A nanobody against a MaoC-like domain-containing protein

The nanobody covers a patch of its target, a MaoC-like domain-containing protein from an unclassified Sporosarcina, where a helix and the loop after it lie beside a beta strand. The structures and effects described here are predictions from a structural model, and none has been verified by experiment.

Target sequence: MIAFASRYDPQDIHMNEQKEKNGPFKGIIASGLLTLGIATKLGIELRSMTENFICGVGCDDVRFLQPVYPSDMLTAHIEVVECTPHSQKNDRGFVSFSYKVKNQRGKVVLTFRLTGLHERDQSLLHA

Starting nanobody: DVQLQASGGGSVQAGGSLRLSCVASQNISRFKVMGWYRQVPGSQRERVALINSHAILYAGSVEGRFTISRDNAKNSIYLQMNNLKPEDSAVYYCRAVSYYSYWGQGTQVTVSS

Structure prediction before any mutation:
Amino acid sequence: MIAFASRYDPQDIHMNEQKEKNGPFKGIIASGLLTLGIATKLGIELRSMTENFICGVGCDDVRFLQPVYPSDMLTAHIEVVECTPHSQKNDRGFVSFSYKVKNQRGKVVLTFRLTGLHERDQSLLHA
Amino acid sequence: DVQLQASGGGSVQAGGSLRLSCVASQNISRFKVMGWYRQVPGSQRERVALINSHAILYAGSVEGRFTISRDNAKNSIYLQMNNLKPEDSAVYYCRAVSYYSYWGQGTQVTVSS
Repeated sequence: MIAFASRYDPQDIHMNEQKEKNGPFKGIIASGLLTLGIATKLGIELRSMTENFICGVGCDDVRFLQPVYPSDMLTAHIEVVECTPHSQKNDRGFVSFSYKVKNQRGKVVLTFRLTGLHERDQSLLHA
Repeated sequence: DVQLQASGGGSVQAGGSLRLSCVASQNISRFKVMGWYRQVPGSQRERVALINSHAILYAGSVEGRFTISRDNAKNSIYLQMNNLKPEDSAVYYCRAVSYYSYWGQGTQVTVSS
């Protein structure tokens, strides 16, 4: 947590354990950017088993709903919510995933929508 | 050698529920991914739900109606299937992935209107 914050999100609420011990969260909390990065990592193995990933296209509707502490155990709950063809290339399309990230107490700490560009299986187009 | 035994299929009316079970012959913590797939005759198997120790993924077609779960103590995964529709009728297969991919025997689910 602190190493990431020192490089990408250097704020006392993410780095200064002594100051934040008496702060509103009673300790340091994870950067929202770090939590988002962890959440995408949690889903990589499962998403790779759906279609061949090419690249990330967008991340939408990001909401940080609960603080995340250093000892929290996070689980990603993912649903495929949209598949759309590429407007110009028939061999690829966009897949959107709805994420709900829960901590070990079942609380939703983060929600977002992740859209990626994926290879499409075109075998169904041949007769 | 890994063996997967799927059960819990059957016939129900639309709107009904079924719970599928898949029991592995080995400790399921060794698998990278486990999950459920389904197949109707003449089509490819489709992914229904995937699970590992830190993530769950559902196909969009299940629309929040299904819940996958894991019980390490029983070496099992489950699929709770609620508000079943006729289009959910298929043979359901469980899968476990490590270095190799292992498939269970199918269990038939039939949903009548």

Numbering is sequential along each chain and follows no antibody scheme. At the start, binder His54, Ile56 and Tyr58 in CDR2, with framework Gly60, form backbone hydrogen bonds to the target strand at Ala76, Ile78 and Val80. Binder Val33, Leu50, Asn52, Ala55 and Leu57 gather around Leu46 on the target helix. Each variant is made from, and compared with, the best design so far, called the baseline.

The variant with leucine 57 to phenylalanine and tyrosine 58 to tryptophan, modelled with the target, is seemingly a far weaker binder. Binder Leu57 ordinarily lies against target Leu46, Arg47, Thr50, Ile78 and Phe97, while Tyr58 bonds to the strand through its backbone. The larger side chains may crowd this junction, but the variant has no reliable placement to confirm it.

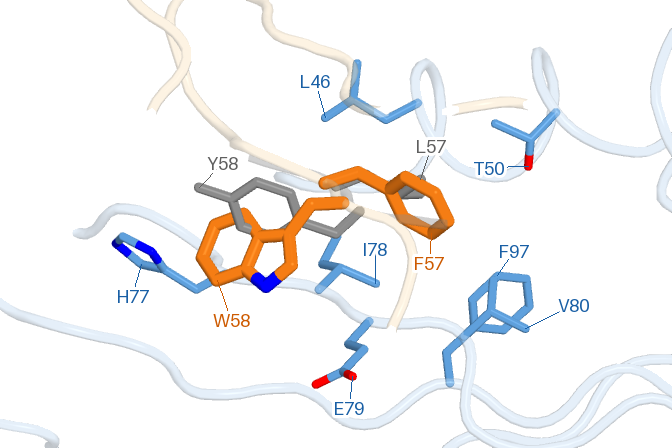
Leucine 57 to phenylalanine and tyrosine 58 to tryptophan near target Ile78, Val80 and Phe97, with old side chains gray, new ones orange and target residues blue. The close-ups each come from a single predicted structure, whose polar contacts are dashed; the discussion ignores those that don't recur across predictions.

Leucine 57 to phenylalanine alone is predicted to weaken binding. The ring keeps target Ile78 and Phe97 and reaches Val80, but loses Leu46, Arg47 and Thr50. Both side chains are hydrophobic, so shape probably matters: branched leucine touches helix and strand together, and the flat ring does not.

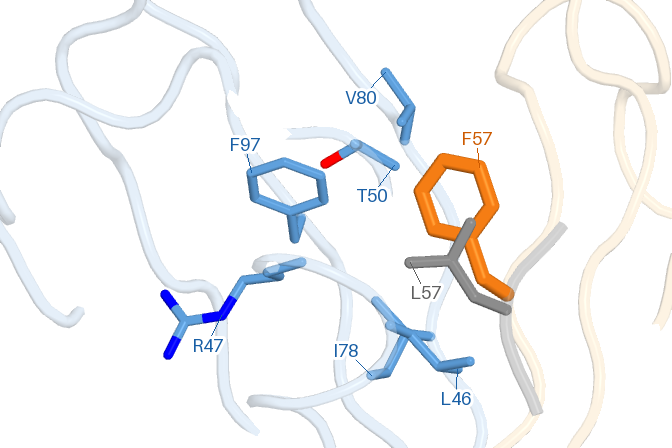
Leucine 57 to phenylalanine, with target Leu46, Ile78, Val80 and Phe97.

With leucine 50 to asparagine and alanine 55 to valine, predicted recognition of the target is poorer than in the baseline. Both original residues touch target Leu46, and the new contacts are uncertain. A polar amide may suit that greasy neighbor badly, or valine may need too much room.

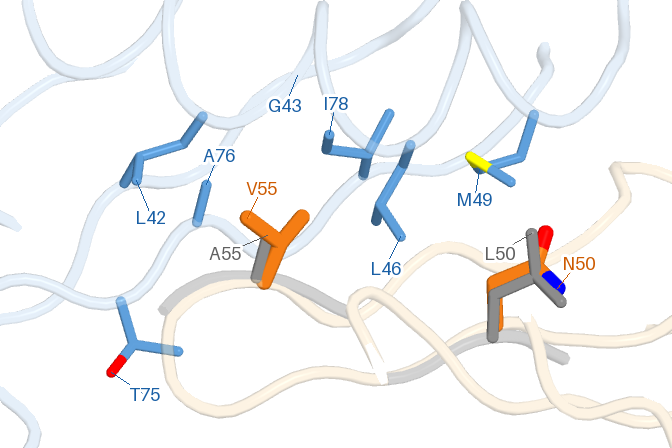
Leucine 50 to asparagine and alanine 55 to valine, with target Leu46, Met49 and Ala76.

Asparagine 52 to aspartate is worth a look, because it impairs predicted binding. Binder Asn52 hydrogen-bonds to target Glu45 and rests on Leu46. Aspartate has nearly the same shape, but its side chain cannot donate that bond and brings a negative charge toward Glu45. Repulsion is plausible, though no dependable complex emerges to show it.

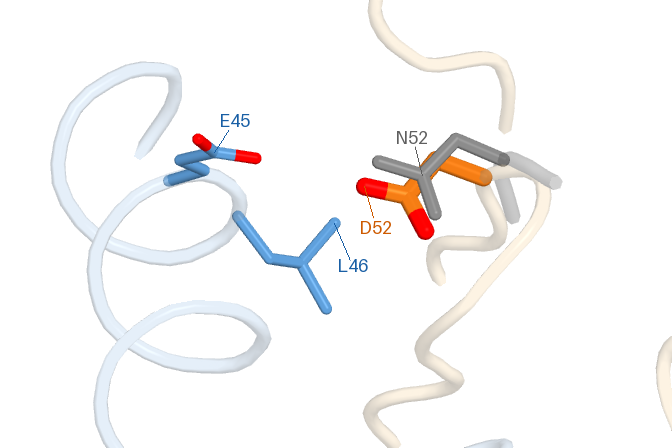
Asparagine 52 to aspartate, with target Glu45 and Leu46.

As a result of isoleucine 56 to histidine and leucine 57 to tyrosine, much predicted affinity is lost. In the baseline these positions pair with the target strand and bridge to the helix, whereas the variant cannot be placed with confidence. A ring at 57 is again suspect, but histidine may contribute.

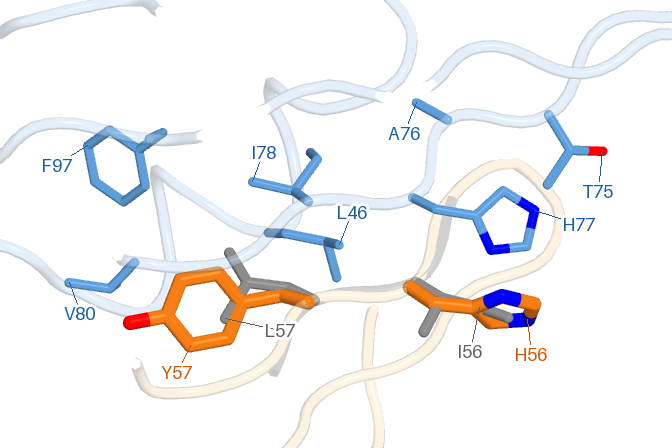
Isoleucine 56 to histidine and leucine 57 to tyrosine, with target His77, Ile78 and Phe97.

The variant with leucine 57 to lysine and tyrosine 58 to isoleucine appears, as modelled, to bind far more weakly. Its contacts are unresolved. Lysine would put a charge where leucine meets the nonpolar target Ile78 and Phe97, which is probably costly, although the loss of the ring at 58 cannot be judged separately.

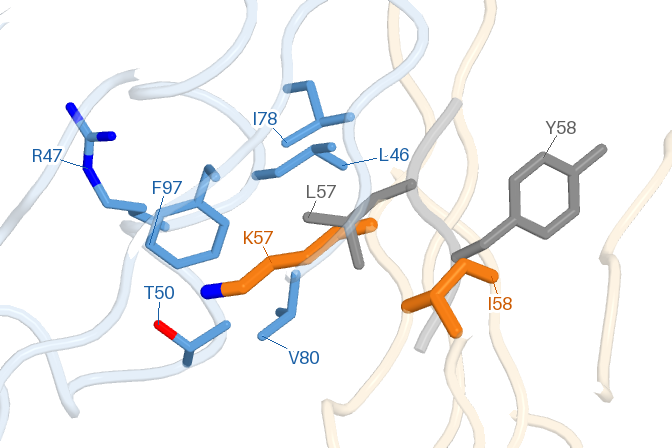
Leucine 57 to lysine and tyrosine 58 to isoleucine, with target Ile78, Val80 and Phe97.

Isoleucine 56 to tyrosine has essentially no effect on predicted binding. The backbone bonds to target Ala76 and Ile78 survive, and the ring adds packing against Thr75 and His77. Binder Arg47 gains a salt bridge to target Glu51, but binder Leu57 leaves target Arg47 and Thr50, and binder Glu63 meets the like-charged target Glu79. These changes may cancel, and the baseline keeps isoleucine.

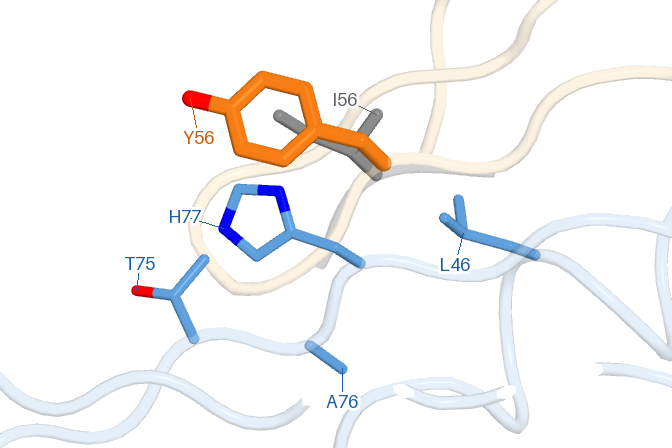
Isoleucine 56 to tyrosine, with target Thr75, Ala76 and His77.

With leucine 57 to asparagine and tyrosine 58 to glutamine, computed recognition is far poorer than in the baseline. No trustworthy arrangement is found. Glutamine could in principle keep the backbone bonds to target Ile78 and Val80, so the likelier cost is that two polar amides supply less of the nonpolar surface this region seems to need.

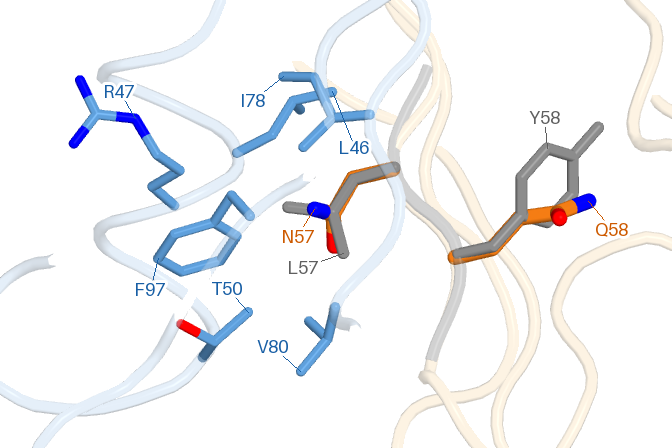
Leucine 57 to asparagine and tyrosine 58 to glutamine, overlaid on the baseline pose near target Leu46, Ile78 and Phe97.

Alanine 55 to arginine deserves attention, because it severely impairs predicted binding. The alanine methyl group sits against target Leu46, within the stretch of binder that pairs with the strand. The variant's contacts are unknown, but a long, charged side chain probably cannot fit there without pushing the chains apart.

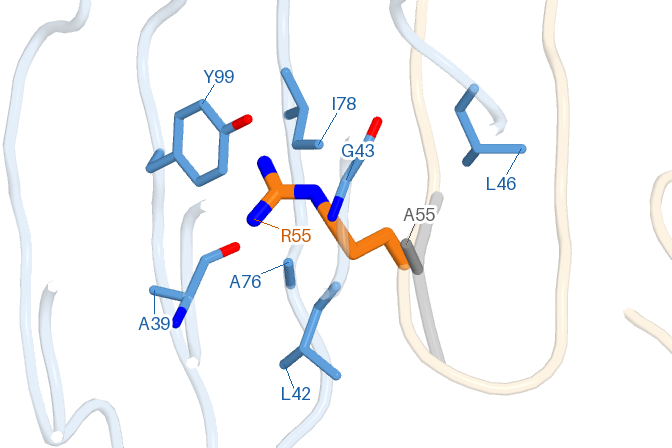
Alanine 55 to arginine, overlaid on the baseline pose near target Leu42, Leu46 and Ala76.

As a result of lysine 32 to tyrosine and isoleucine 51 to tyrosine, expected affinity falls steeply. Binder Lys32 only grazes target Glu45, as Ile51 does Leu46, and the variant has no settled position. Such light contacts do not explain the loss. The rings might disturb the nanobody's own loops.

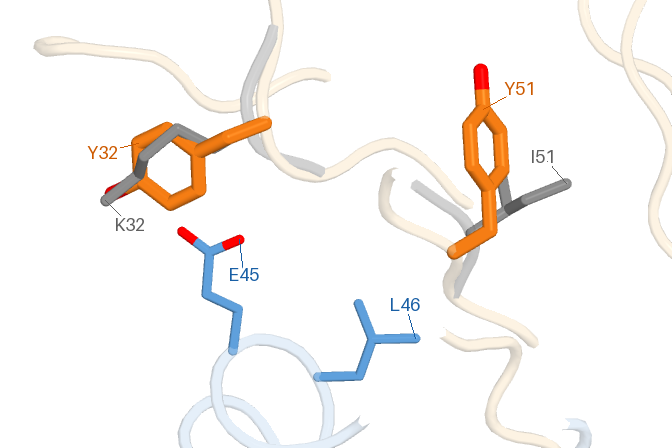
Lysine 32 to tyrosine and isoleucine 51 to tyrosine, overlaid on the baseline pose near target Glu45 and Leu46.

The leucine 50 to alanine variant, modelled in the complex, seems about as strong a binder as the baseline. Alanine still touches target Leu46. Binder Arg47 gains a hydrogen bond to the backbone of that residue and a salt bridge to target Glu51, while binder Leu57 loses target Arg47 and Thr50. Bulk at 50 thus looks dispensable, but the replacement is not carried forward.

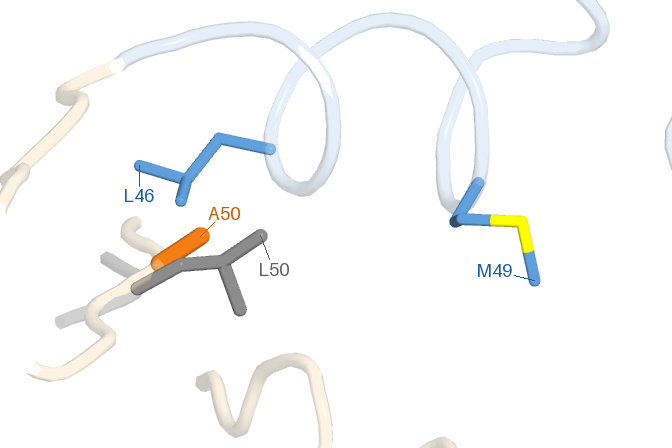
Leucine 50 to alanine, with target Leu46 and Met49.

Valine 33 to alanine together with isoleucine 56 to valine is predicted to improve binding. Binder residue 33 shifts its contact from target Leu46 to Met49, and Val56 keeps the strand bonds while touching target His77. Binder Arg47 gains a hydrogen bond to target Thr50 and a salt bridge to Glu51, though binder Leu57 loses Thr50. Trimming may let the nanobody settle better against the loop. Both replacements enter the baseline.

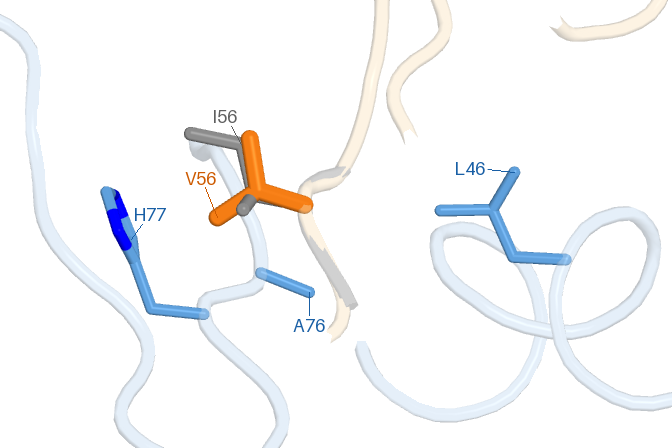
Isoleucine 56 to valine, with target Leu46, Ala76 and His77.

With histidine 54 to asparagine and tyrosine 99 to lysine, predicted recognition improves over the new baseline. Binder Asn54, like histidine, rests on target Leu42 and bonds to Ala76 through the backbone. Binder residue 99, in CDR3, has no lasting target contact before or after, and binder Arg47 loses its hydrogen bond to target Thr50. The contacts leave the gain unexplained, and both replacements are kept.

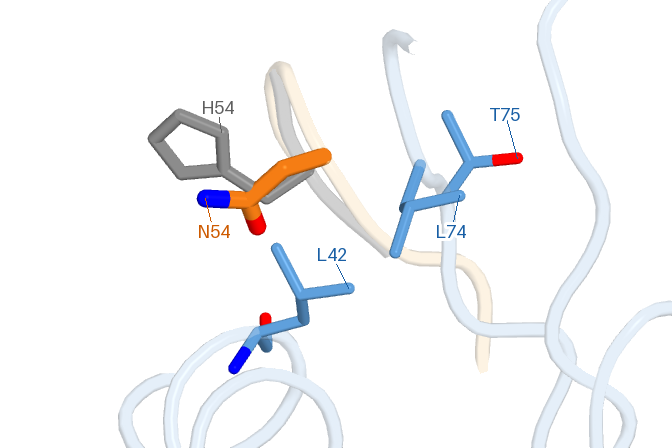
Histidine 54 to asparagine, with target Leu42, Leu74 and Thr75.

Alanine 33 to histidine with alanine 55 to phenylalanine is worth examining, because it greatly impairs modelled binding. In the baseline, Ala33 touches target Met49, and Ala55 fits against target Leu46 and Ala76. The variant cannot be reliably positioned, and one or both rings probably overfill spaces suited to a methyl group.

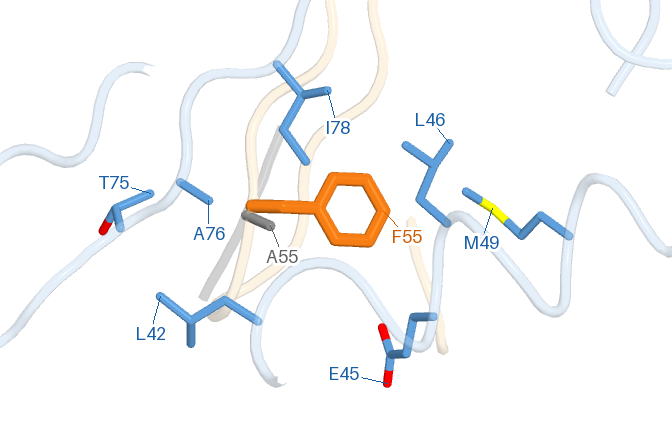
Alanine 55 to phenylalanine, with target Leu42, Leu46 and Ala76.

As a result of alanine 55 to isoleucine and leucine 57 to aspartate, predicted affinity drops sharply. No credible complex remains to inspect. Isoleucine would add bulk beside target Leu46 and Ala76, and aspartate would bring a charge to Ile78 and Phe97 in place of hydrophobic packing. Either could account for the loss.

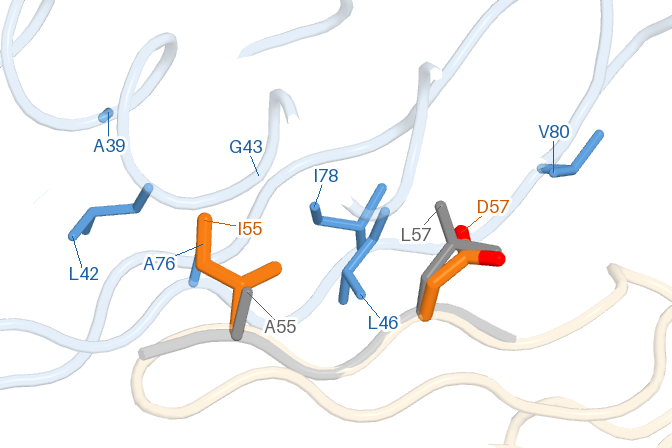
Alanine 55 to isoleucine and leucine 57 to aspartate, overlaid on the baseline pose near target Leu46, Ala76 and Ile78.

The serine 101 to aspartate variant, modelled with the target, is seemingly no different as a binder. Neither residue holds a consistent target contact from this CDR3 position, so the added charge probably stays in solvent. The baseline keeps serine.

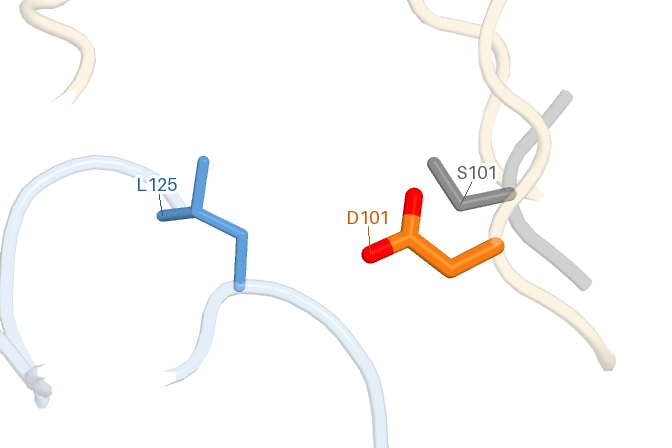
Serine 101 to aspartate, with target Leu125.

Valine 56 to isoleucine, which restores the starting residue, improves predicted binding. The backbone bonds to target Ala76 and Ile78 persist, and the His77 contact goes. Binder Arg47 trades packing against target Thr50 for a hydrogen bond to it, binder Leu50 moves from target Met49 to Arg47 and Thr50, and binder Ala33 also leaves Met49. The benefit may come from this reseating, and isoleucine is kept. This suggests that Ala33 drove the earlier paired gain, although that replacement is never tested alone.

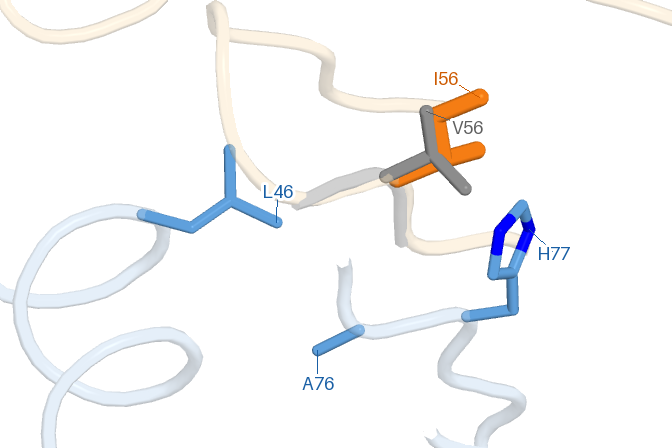
Valine 56 to isoleucine, with target Leu46, Ala76 and His77.

The best design overall carries valine 33 to alanine, histidine 54 to asparagine and tyrosine 99 to lysine. It is predicted to bind far better than the start, with a confidently modelled interface.

Final nanobody: DVQLQASGGGSVQAGGSLRLSCVASQNISRFKAMGWYRQVPGSQRERVALINSNAILYAGSVEGRFTISRDNAKNSIYLQMNNLKPEDSAVYYCRAVSKYSYWGQGTQVTVSS

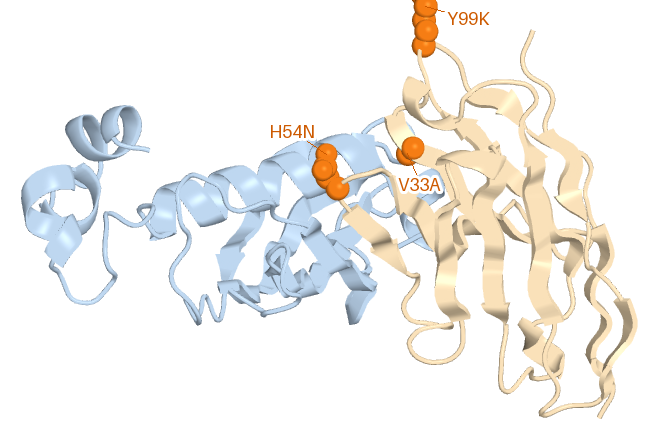
The final complex, with the target pale blue, the binder pale orange and side chains that differ from the start as orange spheres.

For this target, the predictions favor a binder whose backbone at 54, 56, 58 and 60 pairs with target Ala76, Ile78 and Val80, while compact side chains surround target Leu46. The clearest preferences are a tiny alanine at 55 and leucine at 57, against target Ile78 and Phe97. At 56, isoleucine is preferred to valine and tyrosine is tolerated. Position 52 prefers asparagine to aspartate, and 50 accepts leucine or alanine. Alanine at 33 and the pair of Asn54 and Lys99 are favored, without proof of their individual effects.

Along the target loop, binder Arg47 meets Thr50 and Glu51, while binder Arg95 and Val97 meet Met49. The salt bridge to Glu51 also appears in variants with no predicted gain, so an added contact alone is weak evidence. The predictions argue against bulk at 55, a ring or a polar or charged group at 57, and a negative charge facing target Glu45, bearing in mind that much of the evidence at 55 and 57 comes from paired replacements.